# Substitutions in a minibinder against a bacterial SRPBCC domain-containing protein

The target was a bacterial SRPBCC domain-containing protein.

Target sequence: MLAKISIATLVKKNLLDTWSAYTNPKDIIIWNAASIDWHTTEVTIDFQVGGKFNFRMEAKDGSFGFDFCGTYTQIIPQQLIAYTIDDSRNVIVHFETAEENNTQITIDFEAENQNPLEQQQQGWQAILDNFKKHVENKA

Starting binder sequence: SETAAERERRRALQRAAQRPAARMHFGLFEPKSEEQERLLAELRRLGRREKTADLAELAELVLEGDRVHGEFMEGFPGAPPFEPLSLEEVIRQ

Backbone model:
């Protein structure tokens, strides 16, 4: 049984805008990085149950790169996205309307066993925090 | 410039090393010692060389990067035993 990690953020934007930014390739390519030293260079997404996604993530200095790939297993518009990463780990993303028409996002994911849990949590949280910043700064 | 076939082959060779890269915390590295800092710097140097290497050189760079990454990961508590890539695994990409 894989350990499970939960991360969360509160986005100061309504549910529709938050959902749209999370699922649109033009937004994903901007926010999907854990730090300013990284960027996503390619996004392909077939946003339907059974559809696949591939995010090519690279260090800006060229020192590292990898493909983050998976398959969607459940989609409930503006509420839930579930997917399985190609290494078989499951992820569930929850969206809920919060006070002041804000959006609460919670992500529950299965940890891999090759890295410390704290480092995994920090990496996933940093991307989610970058997403929050992106959405809140959109016009 | 690189053809589409050459780009796909380059990506395939780089994917052979992604087993160690699955240990990358979405690009957040927290070295815990001076030795890990040195190994991380070497990984960055190798990765930059991989970006510009021709295909004849790339397989050896991937193997070297895999080995250095394994040493880097051995410094973390609870890391599983490192199983290095073989040349055969790399050229089968």
């Amino acid at each position: 049984m894989l350990a499970k990690i939960s991360i969360a953020t509160l986005v100061k934007k309504n549910l529709l805008d938050t959902w749209s930014a999370y699922t649109n390739p033009k937004d994903i390519i901007i926010w999907n990085a854990a730090s300013i030293d990284w960027h996503t260079t390619e996004v392909t997404i077939d946003f339907q149950v059974g559809g696949k996604f591939n995010f090519r993530m690279e260090a800006k200095d060229g020192s590292f790169g990898f493909d983050f790939c998976g398959t969607y297993t459940q989609i409930i518009p503006q509420q839930l996205i579930a997917y399985t990463i190609d290494d078989s780990r499951n992820v569930i993303v929850h969206f809920e309307t919060a006070e002041e028409n804000n959006t609460q996002i919670t992500i529950d994911f299965e940890a891999e066993n090759q890295n410390p849990l704290e480092q995994q949590q920090q990496g996933w949280q940093a991307i989610l925090d970058n997403f929050k910043k992106h959405v809140e700064n959109k016009a | 410039s690189e053809t589409a076939a050459e780009r796909e082959r380059r990506r395939a060779l780089q994917r052979a090393a992604q087993r160690p890269a699955a240990r990358m915390h979405f690009g957040l590295f927290e070295p815990k010692s001076e030795e890990q800092e040195r190994l991380l710097a070497e990984l960055r140097r190798l990765g930059r060389r991989e970006k510009t290497a021709d295909l004849a050189e790339l397989a050896e760079l991937v193997l070297e990067g895999d080995r250095v990454h394994g040493e880097f990961m051995e410094g973390f508590p609870g890391a599983p035993p490192f199983e290095p890539l073989s040349l055969e695994e790399v050229i089968r990409q």

Every structure and every effect on binding described here was predicted by computation, not measured.

## Helix 2 and the amino terminus

The first candidate carried Gly47→Thr in the binder's helix 2, where the glycine just grazed target Gly62 and Ser63. Introduced into the starting design, the substitution produced a predicted loss in binding. The variant could not be placed on the target with confidence, perhaps because a branched side chain did not fit so close to the target loop. The starting design remained the parent, the best design so far and the basis for the next candidate.

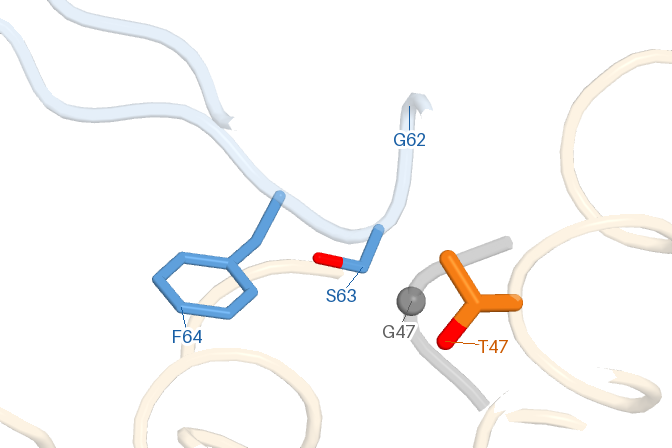
Gly47→Thr beside target Gly62, Ser63 and Phe64, with the old residue in gray, the new one in orange and the target's residues in blue. The close-ups each come from a single predicted structure, whose polar contacts are dashed; only those that persist from model to model count as bonds in the text.

Ser1→Gln changed the binder's first residue, which had no lasting contact with the target. With this substitution the complex was predicted to be more stable, and the candidate became the parent. Gln1 made no steady contact either, but farther along, binder Ala21 now lay against target Phe64 and Phe66, and binder Ala22 against Phe66. Binder Arg11 was no longer near the like charge of target Arg56, while binder Arg15 lost its salt bridge to target Asp67. The added packing may have helped, though the contacts did not explain how the terminus brought it about.

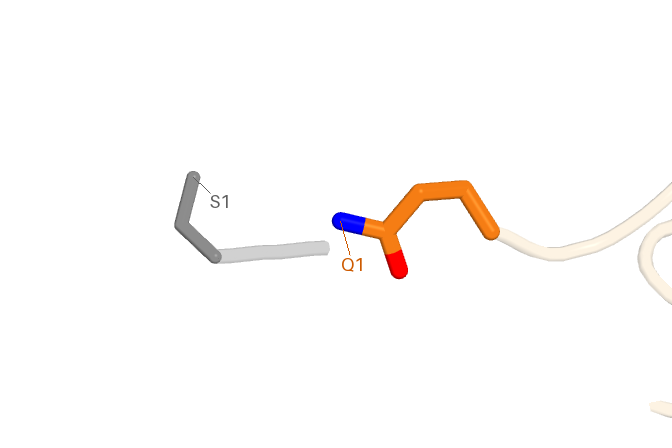
Ser1→Gln, with the old binder laid onto the new pose and no target residue near enough to draw.

## The loop after helix 1

Phe29→Tyr added a hydroxyl to a binder ring that rested on target Asn115, Pro116 and Gln119. Once it was made, the modelled interaction was undermined. The tyrosine hydrogen-bonded to target Asn115 and the backbone of Gln114, but no longer packed against Gln119, and binder Leu28 came off target Ala34. The new hydrogen bonds, which must compete with water, probably did not repay the lost packing.

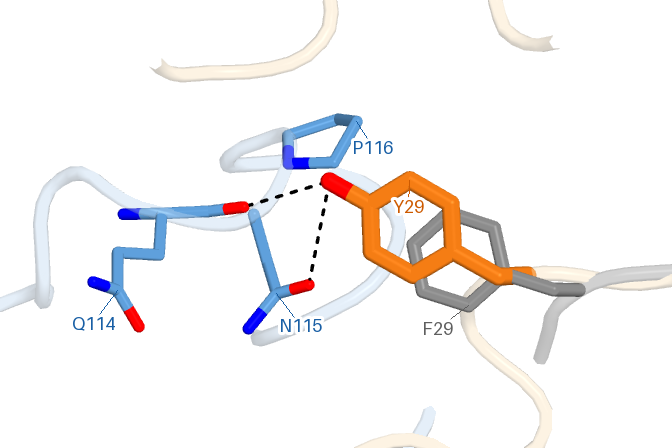
Phe29→Tyr with target Gln114, Asn115 and Pro116, the old binder laid onto the new pose.

Leu28→Gly removed the binder side chain that lay against target Ala34 and Gly123. This variant was predicted to perform worse against the target than the parent. Gly28 only brushed target Gln119, and the binder shifted. Its Arg7 and Arg11 gained salt bridges to target Glu42, but its Ala21 left target Phe64 and Phe66, and its Arg23 left target Gln114. The leucine seemed to help hold the binder in register.

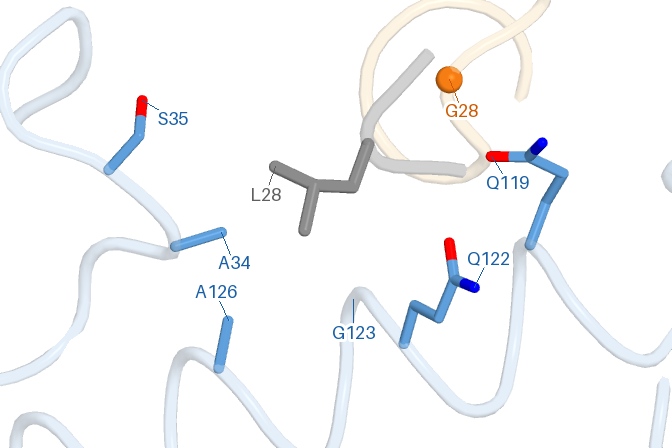
Leu28→Gly among target Ala34, Gln119, Gln122 and Gly123.

Ala22→Val/Leu28→Ser changed the same leucine together with the binder alanine that touched target Phe66. Relative to the parent, computed binding deteriorated. Ser28 met target Gln122 instead of Ala34 and Gly123, Val22 found no steady partner, and binder Ala21 lost target Phe66. Either substitution could have been responsible, since serine offers little nonpolar surface and valine sits less comfortably in a helix than alanine.

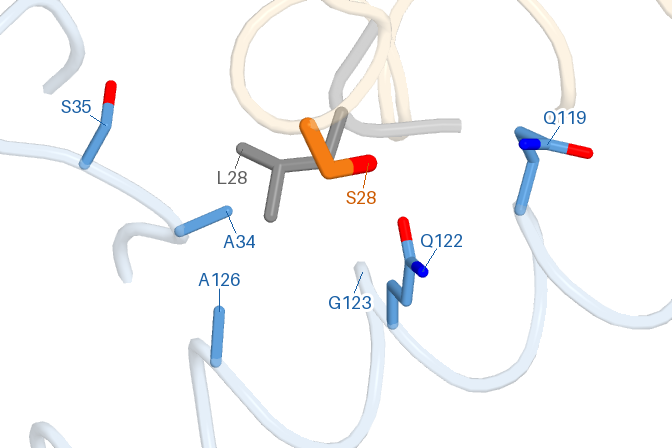
Leu28→Ser among target Ala34, Gln119, Gln122 and Gly123.

## Around target Gly62 and Pro116

Ala21→Pro/Arg48→Tyr/Lys51→Pro altered two binder helices at once. Ala21 had rested on target Phe64 and Phe66, Arg48 had paired with target Asp61 and touched Ser63, and Lys51 had hydrogen-bonded to the backbone of target Gly62. Introduced into the parent, the three produced a large predicted loss in binding. No reliable pose emerged. Proline lacks the amide hydrogen that a helix needs, so the two prolines were the natural suspects, although no substitution was isolated.

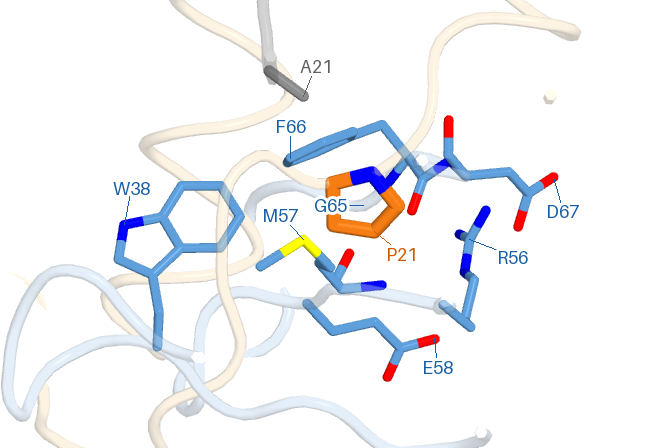
Ala21→Pro, with the variant laid onto the parent's pose, near target Trp38, Met57, Gly65 and Phe66.

Gly47→Ala added a single methyl group where the binder skimmed target Gly62 and Ser63. With this substitution the complex was predicted to be far less stable. As with threonine, the binder's placement became uncertain, suggesting that this spot had no room for a side chain. Bulk alone did not explain why the smaller alanine gave the larger loss, and the two were made in different parents.

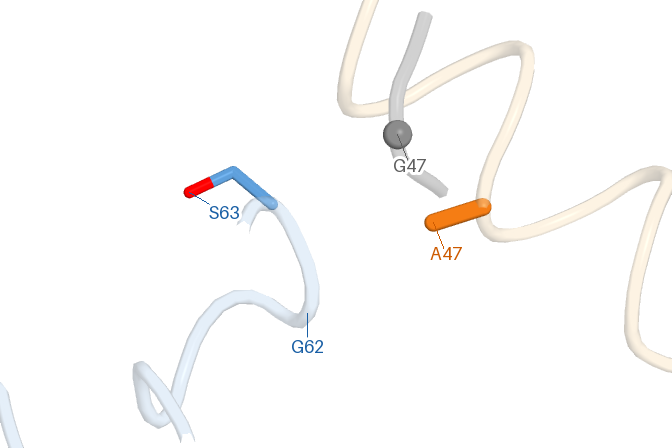
Gly47→Ala beside target Gly62 and Ser63.

Phe29→Met put a flexible chain in place of the binder ring lying on target Asn115, Pro116 and Gln119. Once it was made, the predicted interaction weakened, and there was no dependable pose to inspect. Taken with the tyrosine result, this suggested that the site preferred a flat, wholly nonpolar ring.

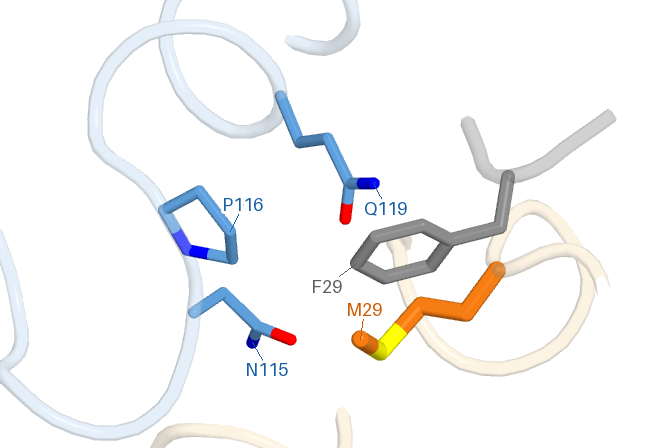
Phe29→Met beside target Asn115, Pro116 and Gln119.

## Helix 3 and the flanks of the interface

His69→Phe lay in the binder's helix 3, where the histidine made no persistent contact with the target. The variant was predicted to perform better than the parent and was carried forward. Phe69 had no steady target contact either, so the interface did not explain the gain. A more hydrophobic ring may have improved packing within the binder.

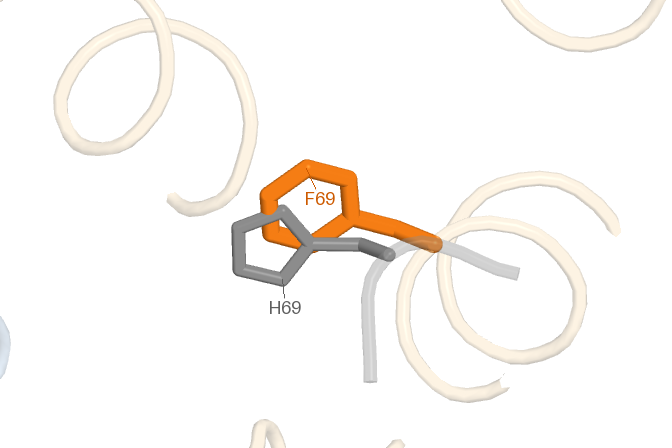
His69→Phe, with no target residue near enough to draw.

Met24→Leu/Arg48→Gly/Pro80→Met changed three separate parts of the binder. Met24 had touched target Phe64, Arg48 had formed a salt bridge with target Asp61, and Pro80 had lain along target Gln114, Asn115 and Pro116. Predicted binding improved, and this candidate became the parent.

Leu24 kept the contact with target Phe64, Gly48 made a backbone-to-backbone hydrogen bond with target Ser63, and Met80 lay on target Asn113 and Gln114. Binder Glu50 gained a salt bridge to target Arg56, although binder Lys51 also came against that like charge. Some packing was lost, including that of binder Leu40 on target Phe64. Glycine may have let helix 2 approach the target backbone more closely, but this candidate alone could not apportion the credit.

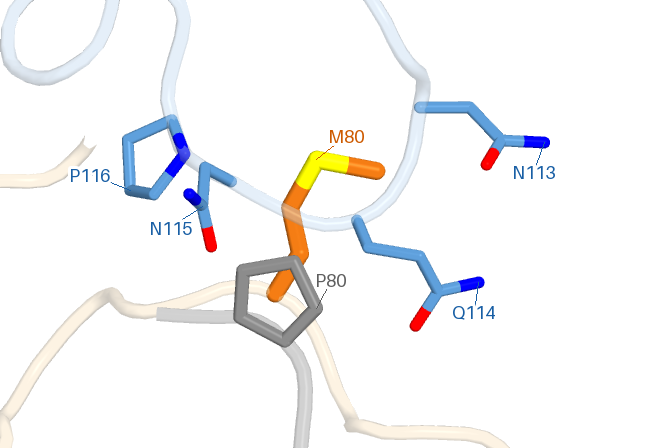
Pro80→Met beside target Asn113, Gln114, Asn115 and Pro116.

Leu24→Met reversed just one of those substitutions, at the binder leucine resting on target Phe64. Introduced into the new parent, it produced a large loss in computed binding. The methionine hardly reached Phe64, the pose moved, and binder Ala21 and Met80 lost target Gly65 and Gln114, respectively. Leucine therefore mattered in this background, probably because its compact, branched side chain seated more firmly against the ring.

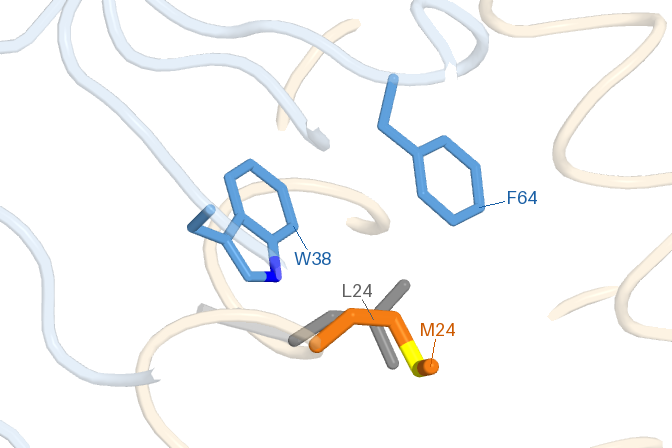
Leu24→Met beside target Trp38 and Phe64.

Arg23→Tyr replaced a binder side chain in helix 1 that leaned on target Gln114 and Asn115. The complex was predicted to be about as stable as before, and the parent was kept. Tyr23 retained both partners, reached target Glu112 and made a backbone hydrogen bond to Asn115. Meanwhile, binder Lys51 and Met80 lost their packing on target Arg56 and Gln114, respectively, so gains and losses may have cancelled.

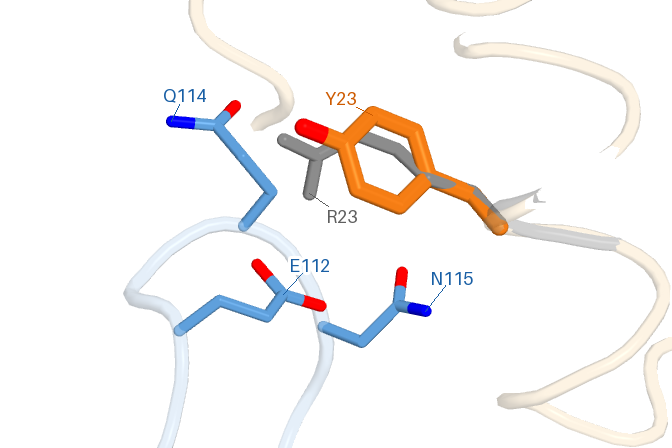
Arg23→Tyr beside target Glu112, Gln114 and Asn115.

## Along target Ser63 to Phe68

Gly48→Ala added a methyl group where the binder's backbone hydrogen-bonded to that of target Ser63. Once it was made, the modelled interaction was undermined. That bond survived, but the contacts of helix 1 changed. Binder Gln18 lost its hydrogen bonds to target Asp67, while binder His25 and Phe26 gained packing on target Ala33 and Met57, respectively. The methyl may have nudged the binder enough to cost those more distant polar contacts.

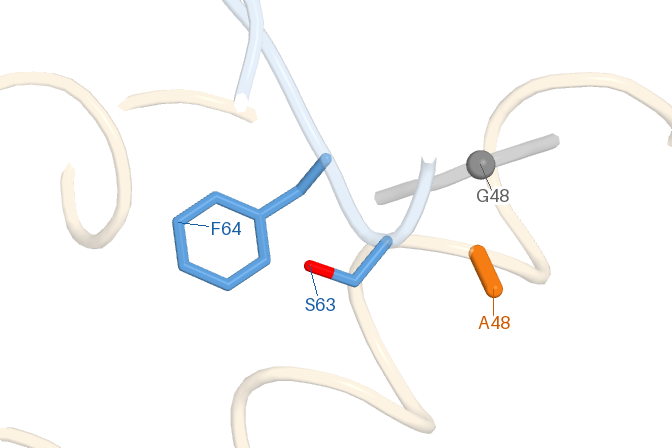
Gly48→Ala beside target Ser63 and Phe64.

Pro20→Leu/Met80→Pro replaced a helix 1 proline that had no steady target contact, and restored proline where binder Met80 touched target Asn113 and Gln114. Against the target, the variant was predicted to outperform the parent, and it took the parent's place. Leu20 settled on target Phe64, whereas Pro80 only grazed Gln114. Binder His25 gained target Ala33, binder Phe29 gained target Pro116, and the backbone of binder Leu28 bonded to target Gln119, although binder Gly48 lost its bond to target Ser63. Better cover for Phe64 and a more regular helix were plausible reasons, but neither substitution was tested alone.

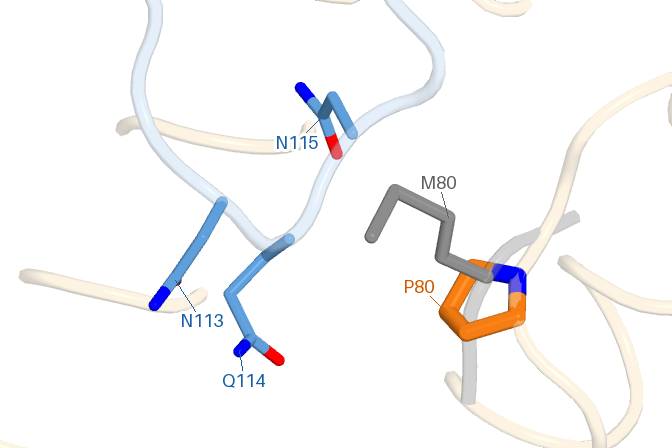
Met80→Pro beside target Asn113, Gln114 and Asn115.

Ala21→Glu put a longer, charged side chain where the binder's methyl group met target Phe64 and Phe66. Relative to the parent, predicted binding deteriorated sharply. The binder could no longer be placed reliably, most likely because a carboxylate would be both crowded and poorly solvated against those rings.

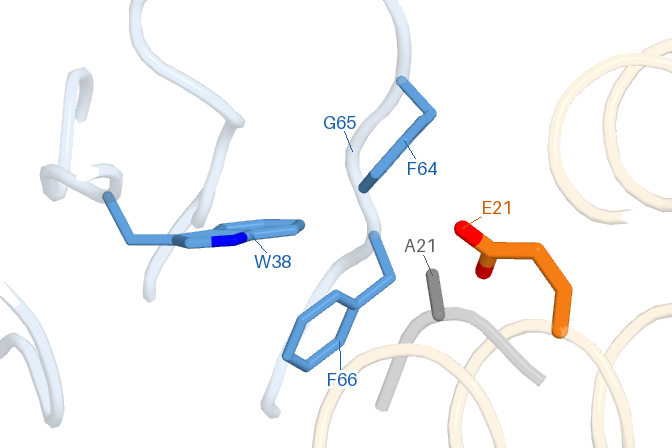
Ala21→Glu among target Trp38, Phe64, Gly65 and Phe66.

Leu20→Tyr/Leu43→Lys/Phe76→Tyr made three binder positions more polar. Leu20 had packed against target Phe64, Leu43 had lightly touched the same ring, and Phe76 had just reached target Gln119. Together they produced a large predicted loss in binding, with no trustworthy pose. Polar groups around Phe64 may have been costly, or the binder's own packing may have suffered, but the three effects could not be separated.

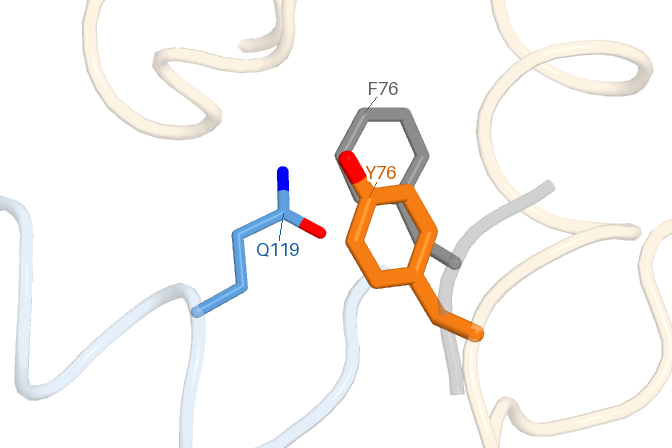
Phe76→Tyr beside target Gln119.

Phe26→Tyr added a hydroxyl to the binder ring nestled among target Phe66, Phe68, Trp124 and Ile127. With it, the complex was predicted to be about as stable as before, so the parent stayed. Tyr26 kept the same partners, and binder Arg23 gained a hydrogen bond to target Asn115. The pocket appeared to accept the hydroxyl without rewarding it.

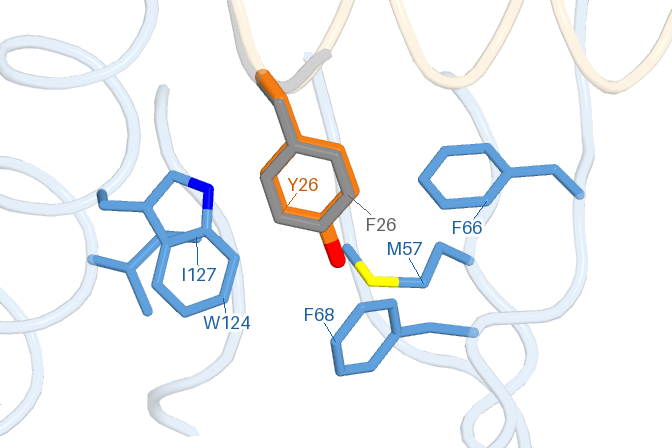
Phe26→Tyr among target Met57, Phe66, Phe68, Trp124 and Ile127.

## The interface as a whole

The best design carried Ser1→Gln/Pro20→Leu/Met24→Leu/Arg48→Gly/His69→Phe, with position 80 back at its original proline. It was predicted to bind far better than the starting design, and its interface was modelled with confidence.

Final binder sequence: QETAAERERRRALQRAAQRLAARLHFGLFEPKSEEQERLLAELRRLGGREKTADLAELAELVLEGDRVFGEFMEGFPGAPPFEPLSLEEVIRQ

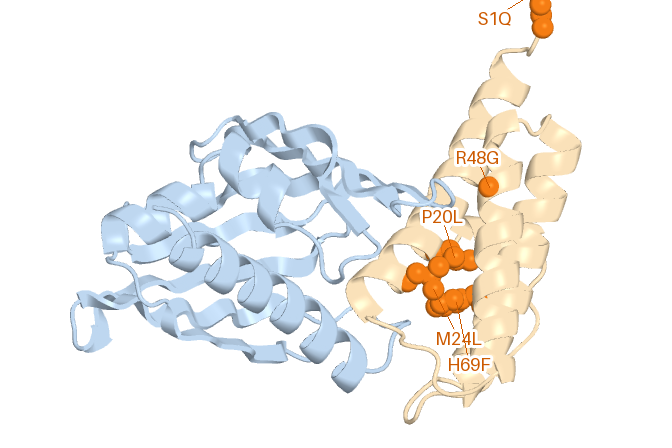
The whole final complex, with the target in pale blue, the binder in pale orange and the side chains that differ from the start as orange spheres.

The predictions favored a binder whose helix 1 covered the target's aromatic surface with closely fitting nonpolar groups. Binder Leu20 and Leu24 lay on target Phe64, and the small Ala21 and Ala22 lay against target Phe66. Binder His25, never varied, reached target Trp38, Met57 and their neighbors. At binder position 26, either phenylalanine or tyrosine suited the pocket by target Trp124. In the following loop, the predictions preferred Leu28 against target Ala34 and Gly123, and Phe29 against target Pro116 and Gln119.

Polar contacts lined the rim, joining binder Gln18 to the backbone of target Asp67, binder Arg44 to target Asp37 and Asp61, and binder Lys51 to the backbone of target Gly62. Binder position 23, beside target Gln114 and Asn115, accepted arginine or tyrosine. Glycine was favored at binder positions 47 and 48, where helix 2 passed the target loop. Binder Gln1 and Phe69 helped predicted binding without any steady contact of their own.

The predictions argued against a side chain at binder position 47, alanine at 48, glutamate at 21, methionine at 24, a small residue at 28, and tyrosine or methionine at 29. Less certainly, because the substitutions came in groups, they also disfavored new prolines in the contacting helices and more polar residues at binder positions 20 and 43, beside target Phe64.